Researcher: The target is a nuclear transport factor 2 family protein from Streptomyces.

Target sequence: MSGSNAQLIKDHFAAKARFDRATILNQLTSDAKWWVPISGAQRGIATRPIEGGDTIADILTSTLSTQLYAKERTWTIEYVVADDTVGAAQVKLSTALAESGTPYENTYAYIFRFVDGKIAEIWEHLDTAYAFVLFDSAKTN

Starting binder: MSVLEYLIEQLGDEARRLLRDVDEDELSDEDYEELRRIARSIPYFKDYFKPFFLRAIAEVIRRFRERR

Here is the predicted structure of the unmutated complex.
């Protein structure tokens, strides 16, 4: 197992939790791709993939990112494994919906592909049935 | 096309109302860049997340106005 890519995964979740755009951007290839769950794309939530390291970093750290979830977020890494080309992590996001304060806690499985010690692909999987119930409730005033 | 014009084109009358009295030249570089980052996300999320885009724009503009 490559220790540097497993540490890159850990550092990535830490950078997301602190909204560190510069660090996130440096962790990504310029042409990085982020694949959201297919049920999200079928609902028109996002296209697949989201393309570009700049765009991914902006989505993760802009004011938009704090309109769904509260700023106080904990990513708990439960499992991580990686070699030089691929990695996987099971992580838990613990936070709240930004407006209502309703607790949101979901378990995610991520697959990463690496090129030269940078993240080139992010494949995101989560309990979308749970998530969409809460996201739908958050869309109203 | 300016970032404000793009936001109005993509999000419609609600964005127009939020931005109607904003002079782009009076925005700080930081506020302008934040609006640009919001705009960059729109092609990926707008159909489902339109209310969140409008809230994000409103927050940037609220903070801009409070600093003046």
């Amino acid at each position: 197992m490559s220790g540097s890519n497993a540490q890159l995964i850990k550092d990535h979740f830490a950078a997301k939790a602190r909204f560190d755009r510069a660090t996130i951007l440096n962790q990504l290839t310029s042409d990085a791709k982020w694949w959201v769950p297919i049920s999200g794309a079928q609902r028109g939530i996002a296209t697949r993939p989201i393309e570009g390291g700049d765009t991914i970093a902006d989505i993760l750290t802009s004011t938009l990112s704090t309109q769904l979830y509260a700023k106080e977020r904990t990513w708990t890494i439960e499992y991580v494994v990686a070699d030089d080309t691929v990695g996987a992590a099971q992580v838990k996001l613990s936070t709240a919906l930004a407006e209502s304060g309703t607790p949101y806690e979901n378990t995610y499985a991520y697959i990463f592909r690496f090129v030269d010690g940078k993240i080139a692909e992010i494949w995101e999987h989560l309990d979308t049935a749970y998530a969409f119930v809460l996201f739908d409730s958050a869309k109203t005033n | 096309m300016s970032v404000l014009e793009y936001l109005i084109e993509q999000l419609g009358d609600e964005a127009r109302r939020l931005l109607r009295d904003v002079d782009e030249d009076e925005l700080s570089d930081e506020d302008y860049e934040e609006l640009r980052r919001i705009a960059r996300s729109i092609p990926y999320f707008k159909d489902y997340f339109k209310p969140f885009f409008l809230r994000a724009i409103a927050e940037v503009i609220r903070r801009f106005r409070e600093r003046r």

The structures and effects discussed here come from a model, so they are plausible predictions that no measurement has verified.

The first step combines E34->D, R37->L and A56->G in the binder. On the target, E34 touches S62 and hydrogen-bonds to T63, R37 forms a salt bridge with D58, and A56 rests against T63, L64 and Q67.

Modeller: This design is predicted to bind more weakly, and is dropped. L37 lies against the target's D58 and S62 without the salt bridge, D34 has no lasting contact, and G56 only grazes Q67. The shorter residues probably cannot reach T63, though the blame may be shared.

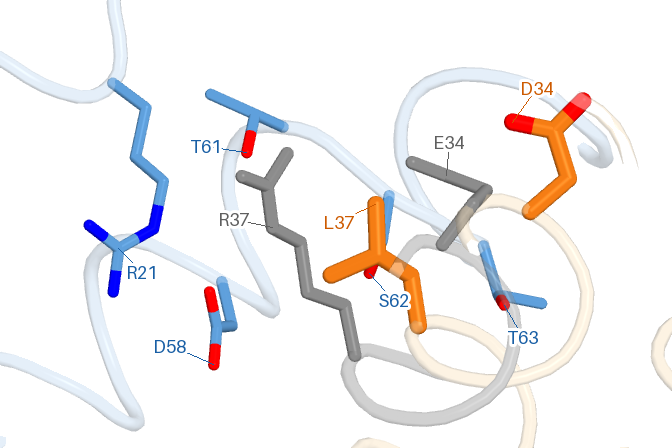
R37->L and E34->D near R21, D58, S62 and T63, with old side chains gray, new ones orange and target residues blue. Here and below, any dashes link polar atoms that lie close in one sampled model; the description keeps to bonds found in a majority of the models.

Researcher: What about E59->L? The glutamate touches the target's T63.

Modeller: Predicted binding is reduced. Leucine still touches T63, but the binder's A56 loses the target's L64 and Q67, perhaps because the helix sits slightly differently.

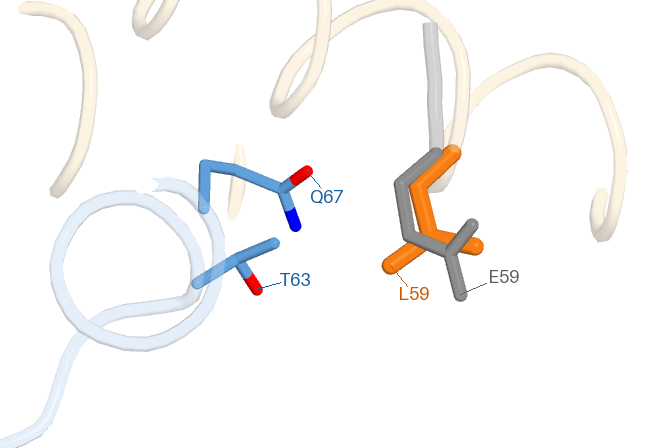
E59->L beside the target's T63 and Q67.

Researcher: Next, R37->L with D47->T. R37 pairs with the target's D58, while D47 just brushes G44.

Modeller: The binder is predicted to bind far worse, with no reliable placement on the target. The contacts cannot show which replacement is responsible.

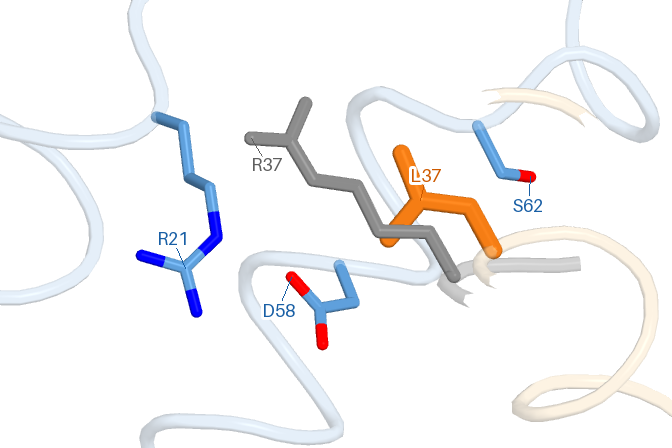
R37->L with the target's R21, D58 and S62.

Researcher: And I38->L with P51->R? I38 has no stable target contact, and P51 skims the target's K139.

Modeller: The pair is predicted to bind more tightly and becomes the running best. L38 reaches the target's L64. R51 forms a salt bridge with E99 and hydrogen-bonds to the F135 backbone, despite the like charge of K139 nearby. Either the hydrophobic contact or the polar bonds could account for the gain.

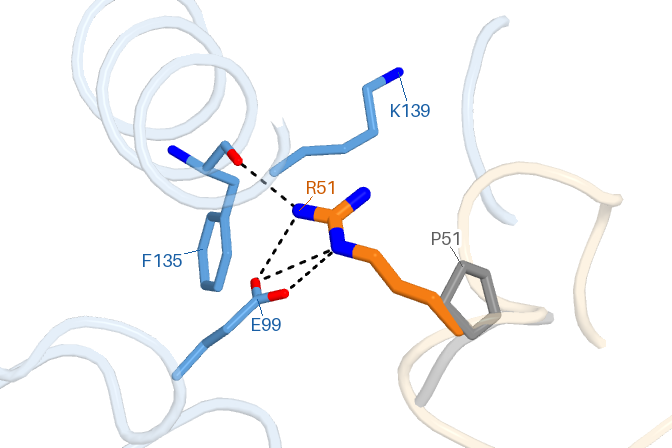
P51->R among the target's E99, F135 and K139.

Researcher: Now K46->M and F49->Q. K46 runs along target residues 41 to 46, hydrogen-bonding to their backbone, and F49 touches G44 and L68.

Modeller: Predicted binding is sharply reduced, and the model finds no dependable complex. Methionine lacks lysine's hydrogen-bonding tip, and polar glutamine may suit the target's L68 poorly.

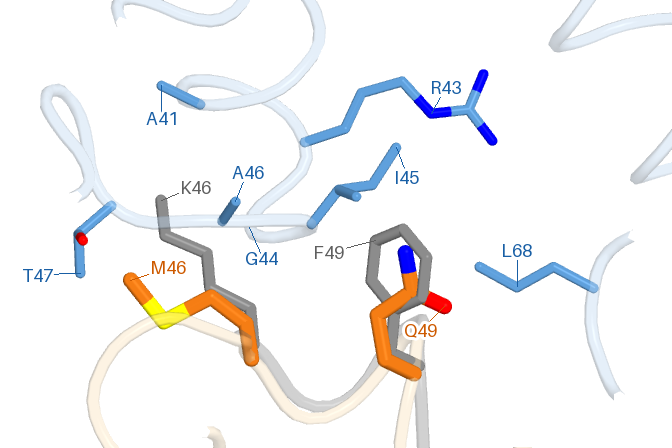
K46->M and F49->Q by the target's R43, G44, I45 and L68.

Researcher: What does R40->K do alone? The arginine has a salt bridge to the target's D58.

Modeller: Predicted binding is essentially unchanged, so the running best retains R40. Lysine pairs with both D54 and D58 on the target, but the extra partner brings no clear benefit here.

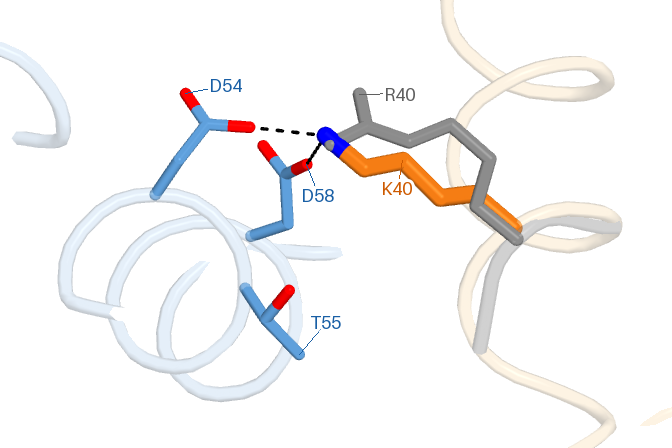
R40->K facing the target's D54, T55 and D58.

Researcher: Then R37->A. R37 pairs with the target's D58 but also lies near the positive R21.

Modeller: It is predicted to bind about as well, and is not kept. Alanine still touches D58. The salt bridge looks dispensable, possibly because repulsion from R21 offsets it.

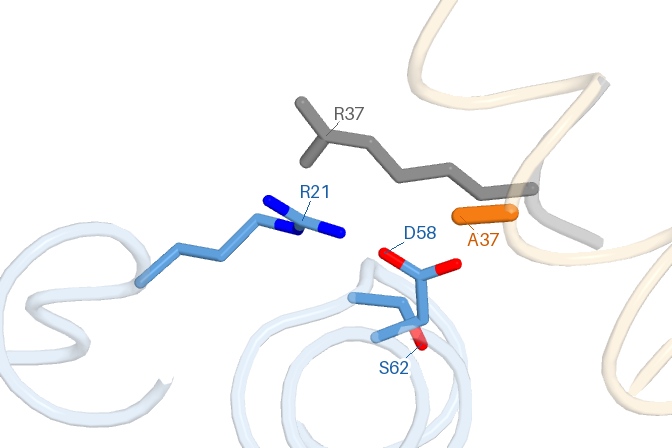
R37->A near the target's R21, D58 and S62.

Researcher: How about S41->A, F52->A and F53->L? On the target, S41 grazes I59, F52 leans on L68 and F135, and F53 meets L64.

Modeller: Predicted binding is improved, and all three enter the running best. L53 keeps the target's L64, while both alanines make only faint contact. The binder's Y44 gains the target's A46 and R48, and F45 gains I50, although E34 lets go of T63. Less bulk may let the helix settle closer to those loops.

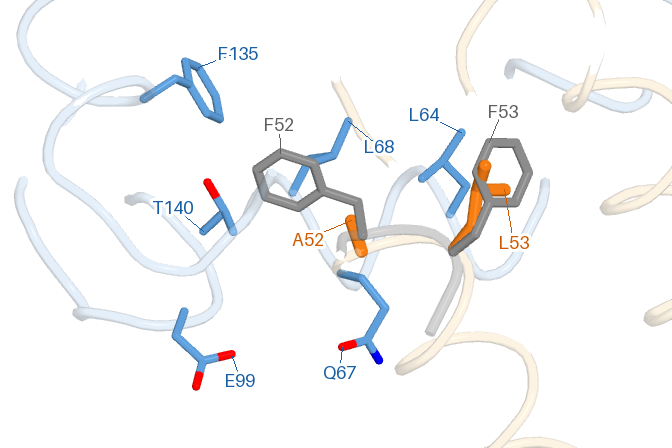
F52->A and F53->L around the target's L64, Q67, L68 and F135.

Researcher: Next come R40->G and Y44->E. R40 pairs with the target's D58. Y44 lies along A46, R48 and I50 and hydrogen-bonds to the E51 backbone.

Modeller: This is predicted to bind much more weakly, and its position is uncertain. Glycine can destabilize a helix, and trading a positive charge and a ring for a negative charge probably clashes with this partly acidic surface.

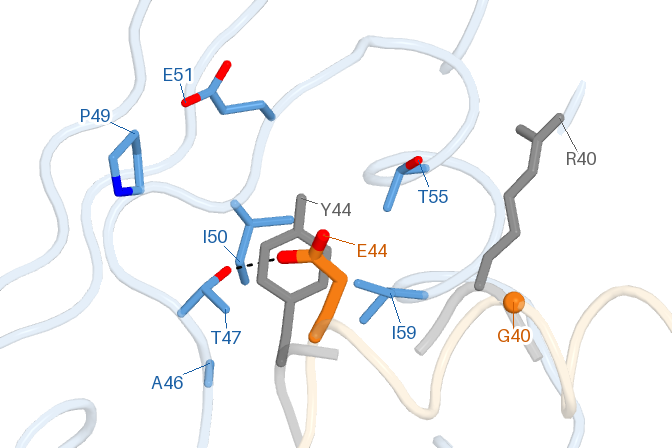
Y44->E and R40->G by the target's A46, I50, E51 and T55.

Researcher: What of A41->Y, F49->Y and A56->M? A41 lightly touches the target's I59 and L64, F49 sits against I45, L68 and F135, and A56 meets T63.

Modeller: Predicted binding falls steeply, with no convincing arrangement of the chains. Every replacement adds bulk, so crowding is a plausible cause.

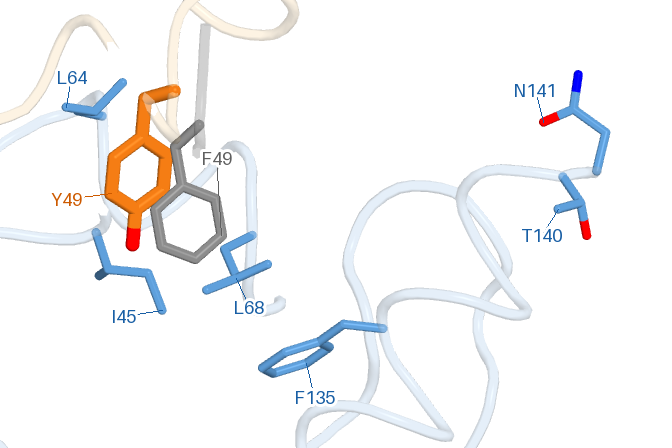
F49->Y amid the target's I45, L64, L68 and F135.

Researcher: R40->K comes up again, on the present running best. R40 still pairs with the target's D58.

Modeller: This time it is predicted to bind better, and is carried forward. K40 bridges to the target's D54 and D58 and also lies against D58, while the binder's R37 trades D58's charge for a hydrogen bond to T61. Lysine made the same salt bridges earlier, so the gain probably depends on the replacements at 41, 52 and 53.

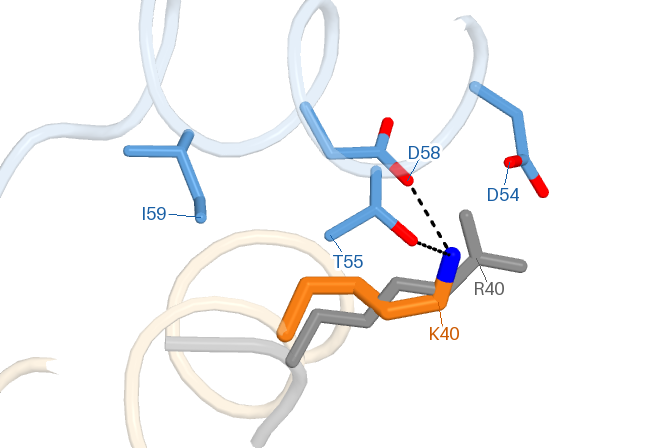
R40->K with the target's D54, T55, D58 and I59.

Researcher: And R37->L with R55->Q? R37 now hydrogen-bonds to the target's T61, while R55 bonds to Q67 and forms a salt bridge with E99.

Modeller: The design is predicted to bind far worse and cannot be placed reliably. Since alanine was tolerated at 37 earlier, losing R55's charge is a reasonable suspect, though it is never tested alone.

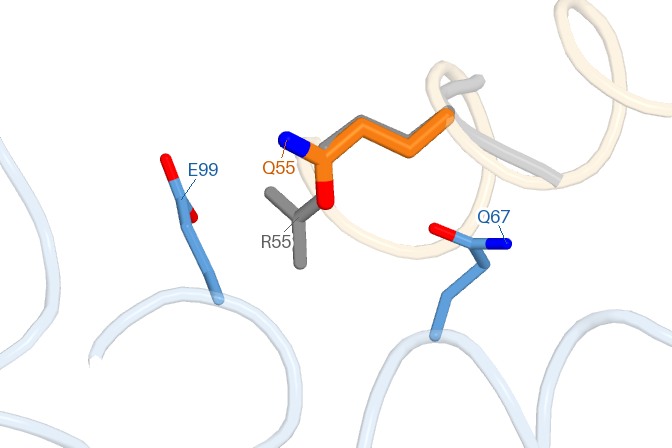
R55->Q beside the target's Q67 and E99.

Researcher: Now E34->Y, R37->Y and A56->T. E34 hardly reaches the target's T63, R37 touches R21, D58, T61 and S62, and A56 rests on T63.

Modeller: Predicted binding is greatly reduced, and the complex is poorly defined. The rings may be too bulky here, or branched threonine may strain the helix.

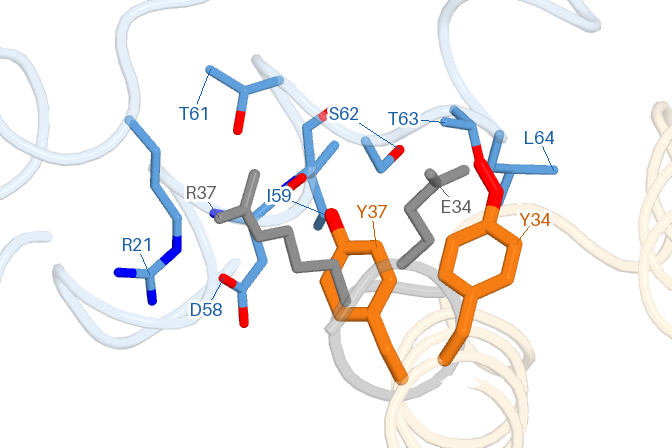
R37->Y and E34->Y near the target's R21, D58, S62 and T63.

Researcher: What about Y44->L and F49->H? Y44 spans the target's A46, R48, I50 and I59 and bonds to E51, and F49 contacts I45, L68 and F135.

Modeller: They are predicted to bind much more weakly. L44 keeps its backbone bond to the target's A46 and touches T47 and I59, but loses R48, I50 and E51. H49 retains only L68. Both smaller side chains seem to leave hydrophobic surface uncovered.

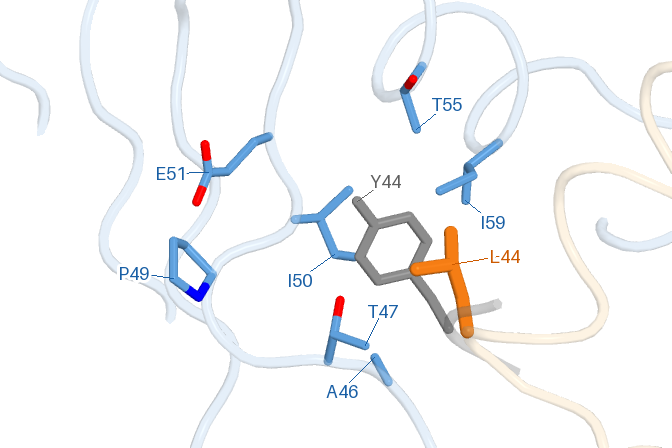
Y44->L against the target's A46, T47, I50, E51 and I59.

Researcher: Then R37->L with Y48->F. R37 bonds to the target's T61. Y48 lies among R43, I45, F132 and K139 and hydrogen-bonds to D136.

Modeller: This binder is predicted to bind far worse. F48 stays in much the same place but has no hydroxyl for the target's D136, and L37 touches only D58. The hydroxyl may matter, but every design with L37 has fared worse, so the causes cannot be separated.

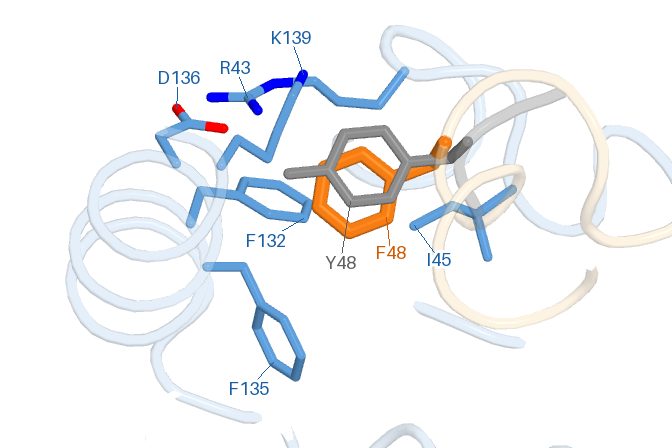
Y48->F among the target's R43, I45, F132, D136 and K139.

Researcher: And L38->K with A56->S? L38 touches the target's L64, and A56 touches T63.

Modeller: Predicted binding is strongly reduced, with no trustworthy fit. A charge next to the target's L64 is probably costly, and serine favors a helix less than alanine does.

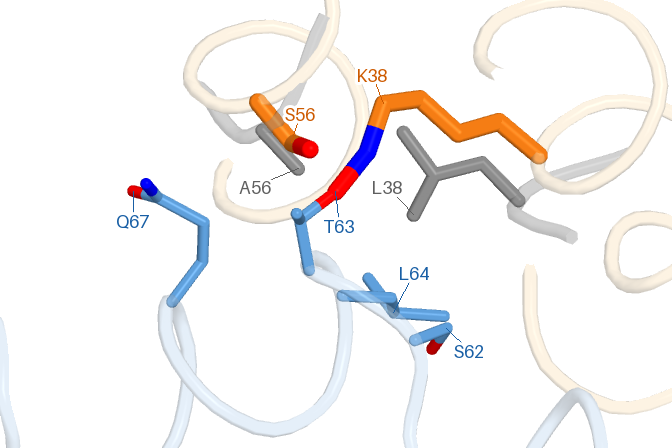
A56->S and L38->K near the target's S62, T63, L64 and Q67.

Researcher: Which design is best overall?

Modeller: The one carrying I38->L, R40->K, S41->A, P51->R, F52->A and F53->L. It is predicted to bind far more tightly than the start, with a confidently modelled interface.

Final binder: MSVLEYLIEQLGDEARRLLRDVDEDELSDEDYEELRRLAKAIPYFKDYFKRALLRAIAEVIRRFRERR

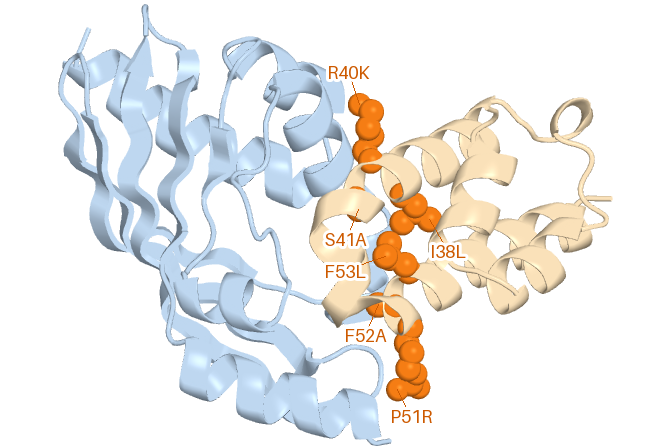
The final complex, with the target pale blue, the binder pale orange and side chains that differ from the start as orange spheres.

Researcher: What does this target want from a binder?

Modeller: The predictions favor a helix with a hydrophobic center: L38, F45, F49 and L53 cover the target's I45, I50, I59, L64, L68 and F135. Tyrosines at binder positions 44 and 48 add both ring contacts and hydrogen bonds, to the target's E51 backbone and D136. Positive side chains suit the edges, with K40 facing the target's D54 and D58, R55 facing E99, and R51 bonding to the K139 backbone. Alanine fits at binder positions 41, 52 and 56.

The predictions argue against polar residues at 38 or 49, losing the ring at 44, added bulk at 41 or 56, and leucine at 37 or 59. Only the last of these is tested alone, so the rest are cautions drawn from combined replacements.